Side chains at the interface of a Tetragenococcus ATPase and a minibinder

The surface this binder covers is a patchwork of helices, strands and loops on an ATPase from Tetragenococcus, with aromatic rings lying among charged side chains. The binder has 63 residues, arranged as an opening loop and three helices.

Target sequence: MEENFYFKGSTLQVEYSLTIPVDTNIVWDHLTKTEDIAKWFQEIETGELKPDGYMLFRLPDSEITMPILSFIQDSEIAYEWGGIGSVRFKLTPISEGTKLDFYESLPEDFSHRIRDITGWSLALERLKQTILGKQTTFDMDKFQETENRYREMINNLKL

Starting binder: MSRDDYYPKDAADKVAEAYKEELEEAAKKSEEDALDFIRDMYMTFGKKAYKKYKEELKEILKQ

Here is the predicted structure of the unmutated complex.
Amino acid sequence: MEENFYFKGSTLQVEYSLTIPVDTNIVWDHLTKTEDIAKWFQEIETGELKPDGYMLFRLPDSEITMPILSFIQDSEIAYEWGGIGSVRFKLTPISEGTKLDFYESLPEDFSHRIRDITGWSLALERLKQTILGKQTTFDMDKFQETENRYREMINNLKL
Amino acid sequence: MSRDDYYPKDAADKVAEAYKEELEEAAKKSEEDALDFIRDMYMTFGKKAYKKYKEELKEILKQ
């Protein structure tokens, strides 16, 4: 997975890129259908898939509405994340399958930005492995190692 | 594959131990800060981490 971080003003911009060796419609279903999303990110649910639609984040006793910021069928979906942040997924058909480009934008006052981008990094790897029918398990040591690596990379941008 | 199979049985304990001091620091500031921390942990680590931190917060606030 390729990783790129930069600042636009005080807002952290995150770019992750990976190739998934399957047709784009399969990857799209895993981004947009609740039953397929649940295989890799159970708290995200589909609401209304349209430009002014929404996704849902399921909490134990409530839900957070996440307005859709961009929607192009089979190609792109973006929505609000954590209130003041955003995430975007862009799919490109390629000869090896599907290129997935992930973008996250986190303003300065977004709580625990490094932990959040680390969570998305592991979630995207789980998405790929899930689509490929591979079993994965959560590894807290890998999470902390990745979080520390990202913290160092981002701190070096401020120098 | 079930999402329960993804999280080892000790995952919630490992997460709770890794960030235990952060919960304690947030709770010293306010209950609102502690609940915000727990929500952020839910968004990153899921339901089992949330439940464990909610129980720990109840014990802290009994004092």

All structures and effects here are computed, not measured, and come from comparing predicted interfaces. Each variant is made from, and judged against, the parent sequence, meaning the best design up to that point.

What happens with Arg3Lys and Tyr6Phe in the opening loop, plus Thr44Leu in the second helix? The modelled interaction gets much weaker, and no reliable arrangement of the complex emerges. In the parent, Arg3 touches the target's Gln42, Tyr6 lies against its Arg126 and Thr136 to Phe138, and Thr44 meets its Phe143. The responsible replacement cannot be identified.

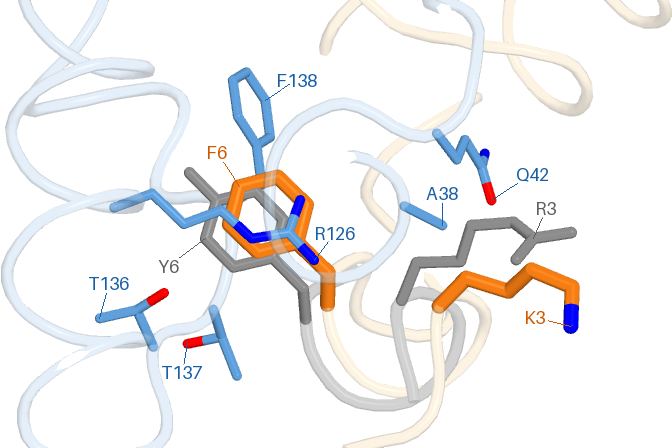
Tyr6Phe and Arg3Lys near the target's Gln42, Arg126 and Phe138, with old side chains gray, new ones orange and target residues blue. Only one of the repeated predictions is pictured each time, with dashes for its possible hydrogen bonds; the text goes by what most predictions agree on, which may be fewer bonds.

How does Tyr6Ala fare alongside Asp40Pro? The modelled interaction weakens sharply, again without a dependable placement. Alanine removes the ring at position 6, while proline removes the group that hydrogen-bonds to the target's Ser111 and may distort the second helix. Either could be enough.

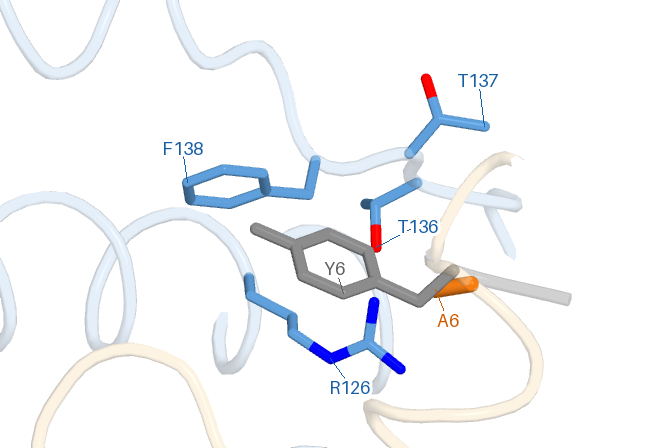
Tyr6Ala beside the target's Arg126, Thr136, Thr137 and Phe138.

What about Thr44Ile with Glu56Gln? The modelled interaction gets stronger, and both enter the parent sequence. Threonine touches the target's Phe143; the larger, nonpolar isoleucine also reaches its Arg115 and Asp116. Position 56, in the third helix, makes no lasting contact either way, so Ile44 is the likelier cause, though untested alone.

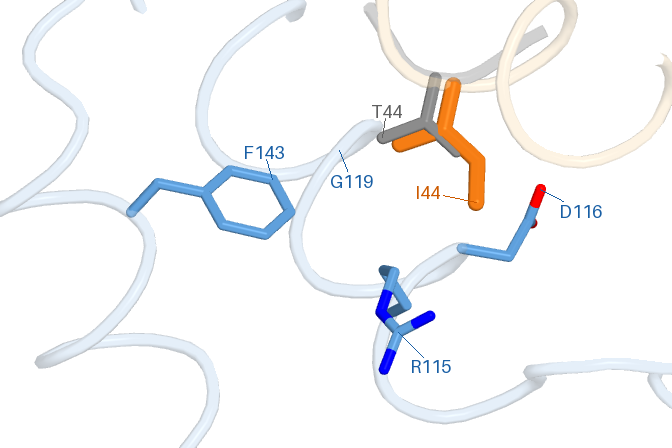
Thr44Ile among the target's Arg115, Asp116, Gly119 and Phe143.

What follows from Ser2Glu and Ile44Leu? The result is a far weaker modelled interaction. Leucine keeps only the target's Arg115, losing Asp116 and Phe143, so isoleucine's branching near the backbone may fit better. However, the binder's position 2 also loses a backbone hydrogen bond to the target's Arg126, and its Arg3 ends up near that like charge.

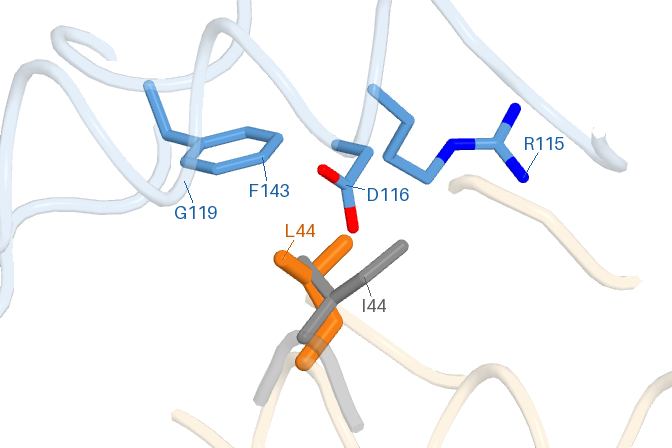
Ile44Leu with the target's Arg115, Asp116 and Phe143.

What do Val15Ala and Tyr19His do in the first helix? They leave the modelled interaction much weaker. Valine rests on the target's Phe138 and Met140, whereas alanine only grazes Met140. Histidine keeps the target's Arg115 but loses tyrosine's contact with Met140 and hydrogen bond to Glu147. Both side chains are probably too short.

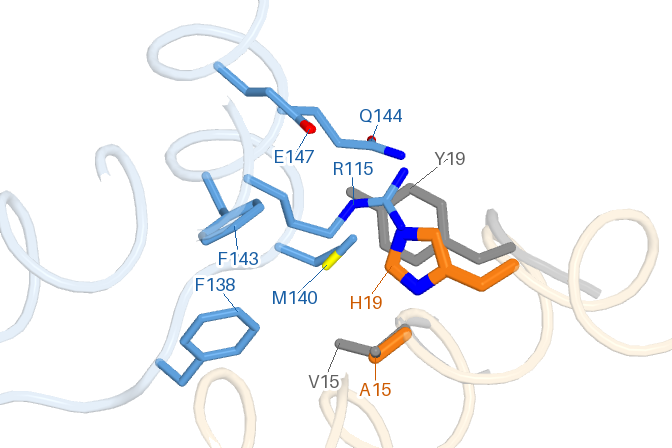
Tyr19His and Val15Ala facing the target's Arg115, Phe138, Met140 and Glu147.

How do Tyr6Lys, Val15Ile and Tyr50Val compare with the parent? The modelled interaction is weaker. Lys6 retains the backbone hydrogen bond to the target's Phe138, but of the surface the ring covers it keeps only Thr136. Val50, in the third helix, loses the target's Pro60, while Ile15 keeps valine's partners. The missing rings are plausible causes.

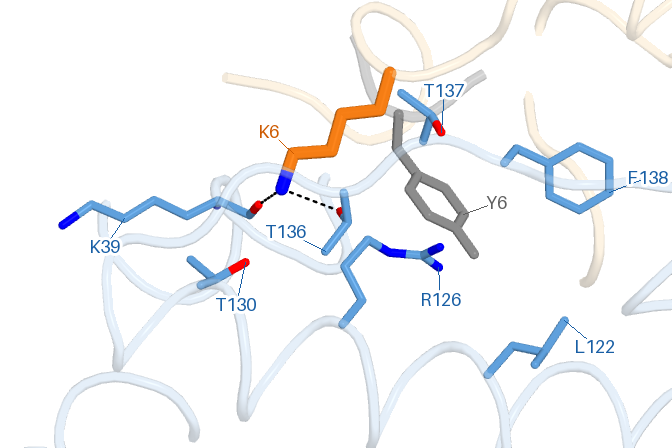
Tyr6Lys near the target's Arg126, Thr136, Thr137 and Phe138.

And Val15Ile with Asp40Met? This pair weakens the modelled interaction. Ile15 still meets the target's Phe138 and Met140, and Met40, like aspartate, touches its His112. The binder's Pro8 and Met41 lose touch with the target's Thr137 and His112 respectively, but the contacts offer no clear explanation.

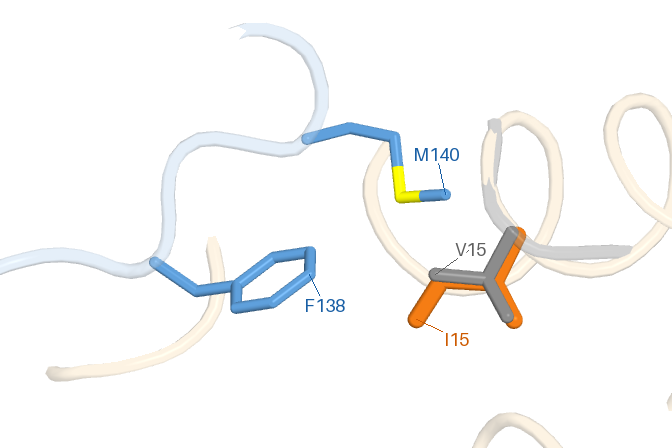
Val15Ile against the target's Phe138 and Met140.

What does Met41Asp do alone, in the second helix? The modelled interaction gets weaker. Methionine lies against the target's His112 and Arg115; aspartate instead forms a hydrogen bond with the first and a salt bridge with the second. These bonds apparently do not repay the lost nonpolar contact and the cost of stripping water from a charge.

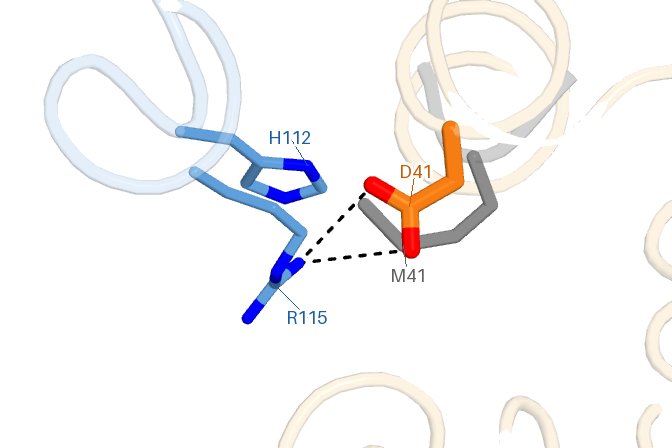
Met41Asp beside the target's His112 and Arg115.

What does Met43Arg do in the same helix? It strengthens the modelled interaction and is carried forward. Arginine keeps methionine's contacts with the target's Phe57 and Trp81, adds Phe110, hydrogen-bonds to the Ser111 backbone and forms a salt bridge with Asp116. The binder's Asp40 also gains hydrogen bonds to the target's Ser111 and His112. A long chain with a charged tip seems to serve both the aromatic and polar parts of this site.

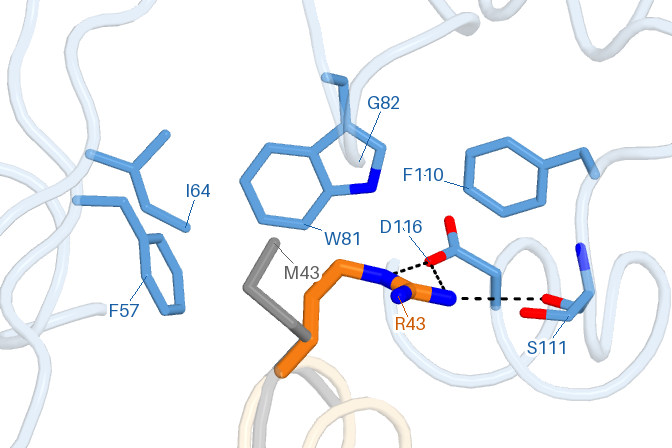
Met43Arg among the target's Phe57, Trp81, Phe110, Ser111 and Asp116.

Do Asp10Glu and Glu24Lys matter? The modelled interaction stays about the same, so the parent is kept. Neither first-helix position holds a contact with the target before or after, which may be why even a charge reversal passes unnoticed.

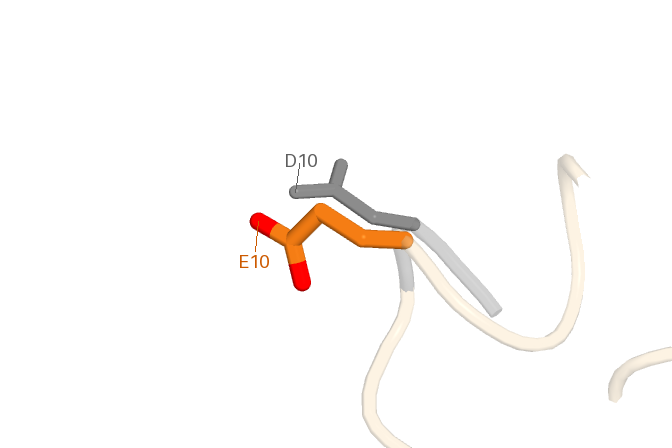
Asp10Glu, with no target residue near enough to draw.

What comes of Met1Asp, Tyr7Phe and Lys9Glu? The modelled interaction grows stronger, and all three join the parent sequence. Asp1 gives up methionine's contact with the target's Gln135, Phe7 lies on its Phe138 as tyrosine does, and position 9, in the first helix, stays clear of the target. The contacts do not account for the gain.

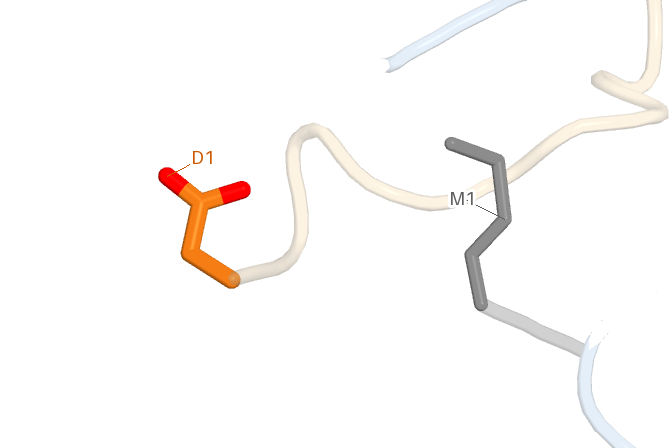
Met1Asp, with the old binder laid onto the new pose and no target residue near enough to draw.

How does the second helix respond to Phe37Ala? A weaker modelled interaction results. The ring rests on the target's His112, which alanine cannot reach, and the binder's Met41 also loses the target's His112 and Arg115. Phe37 therefore seems both to make contact and to support its neighbour.

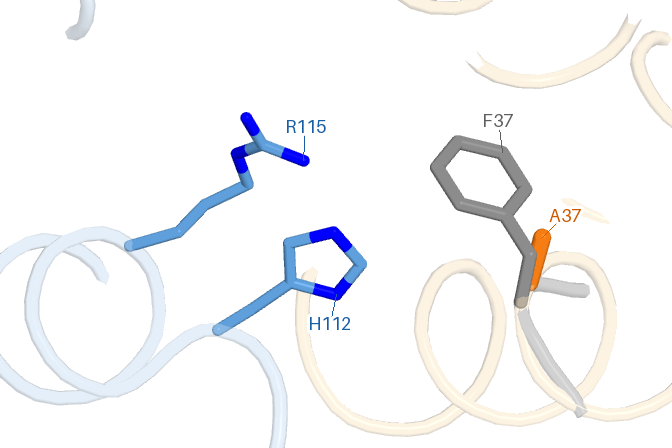
Phe37Ala near the target's His112 and Arg115.

What about Asp40Tyr with Lys47Thr? The modelled interaction becomes far weaker. Tyrosine touches the target's His112 and Arg115 but lacks aspartate's hydrogen bonds to Ser111 and His112. The binder's Phe37 and Met41 lose His112 too, and its Arg43 loses the Ser111 bond. Third-helix position 47 only brushes the target either way, so a bulky ring disturbing this cluster is the likelier explanation.

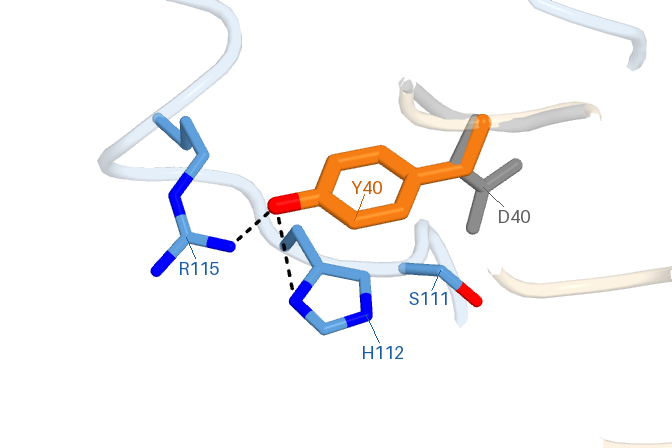
Asp40Tyr with the target's Ser111, His112 and Arg115.

Where do Tyr6Asp, Met41Phe and Ile44Leu lead? The modelled interaction is greatly weakened, and the binder has no reliable placement. The parent's contacts with the target's Phe138 loop, His112 and Phe143 are all put at risk together, so the effects cannot be separated.

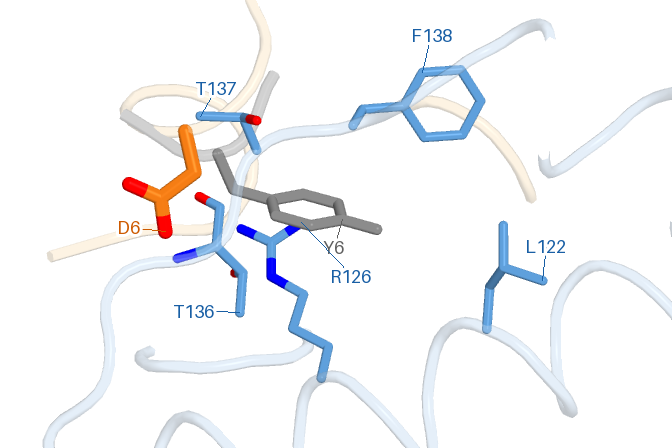
Tyr6Asp near the target's Arg126, Thr136, Thr137 and Phe138.

How does Arg43Trp fare with Asp5Ser? The modelled interaction gets weaker. Tryptophan keeps the target's Phe57 and Trp81 and adds Ile64, Met66 and Gly82, but loses Phe110, the Ser111 bond and the Asp116 salt bridge. The binder's Asp40 loses its hydrogen bonds too. Loop position 5 remains marginal, suggesting that extra bulk cannot replace arginine's polar tip.

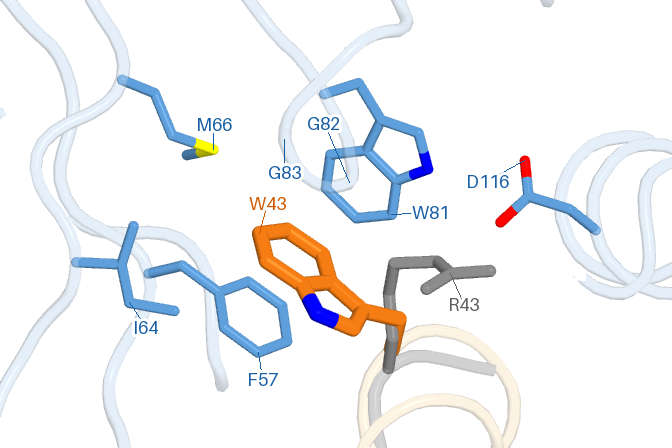
Arg43Trp among the target's Phe57, Ile64, Met66, Trp81 and Asp116.

What happens when Phe7Tyr and Arg43Met restore the starting residues? The modelled interaction weakens greatly. Either ring at position 7 meets the target's Phe138, but methionine keeps only its Phe57 and Trp81, and the binder's Asp40 again loses its hydrogen bonds. This agrees with the gain from arginine alone, although Tyr7 may contribute.

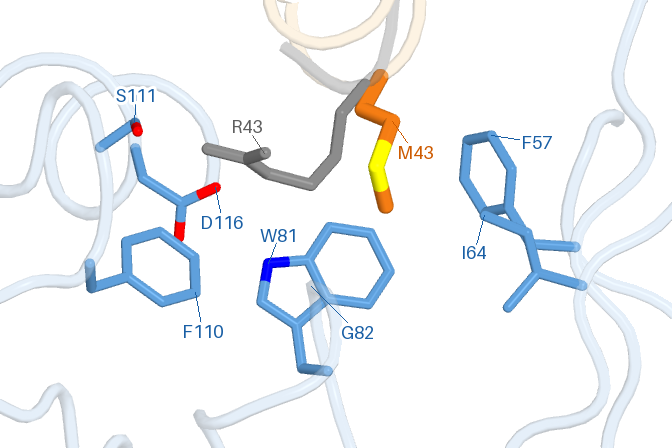
Arg43Met with the target's Phe57, Trp81, Phe110, Ser111 and Asp116.

The best design carries Met1Asp, Tyr7Phe, Lys9Glu, Met43Arg, Thr44Ile and Glu56Gln. Its modelled interaction is much stronger than the starting binder's, and its interface is predicted with confidence.

Final binder: DSRDDYFPEDAADKVAEAYKEELEEAAKKSEEDALDFIRDMYRIFGKKAYKKYKEQLKEILKQ

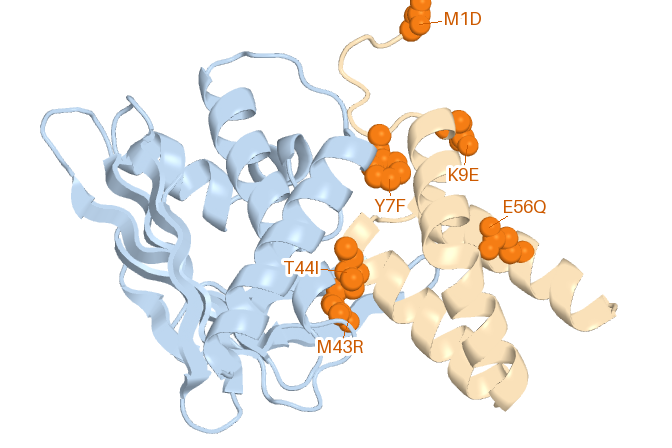
The final complex, with the target pale blue, the binder pale orange and side chains that differ from the start as orange spheres.

For this target, the predictions favor a second helix with arginine at 43, reaching past the target's aromatic rings to Asp116, and isoleucine at 44 against its Phe143. Around the target's His112 they favor a ring at 37, a small hydrogen-bonding aspartate at 40 and nonpolar methionine at 41. The binder's Tyr42 and Phe45, never varied, cover the target's Phe57 to Pro60 and its Phe138 and Phe143 respectively. Elsewhere, the preferred design has rings at 6 and 7 along the target's Phe138 loop, valine at 15 and tyrosine at 19 over its Met140, and tyrosine at 50 on its Pro60.

The predictions disfavor aspartate at 41, alanine at 37 and giving up arginine at 43. Leucine at 44, larger residues at 40 and replacements of Tyr6, Val15 or Tyr19 also look risky, though each appears only alongside other changes.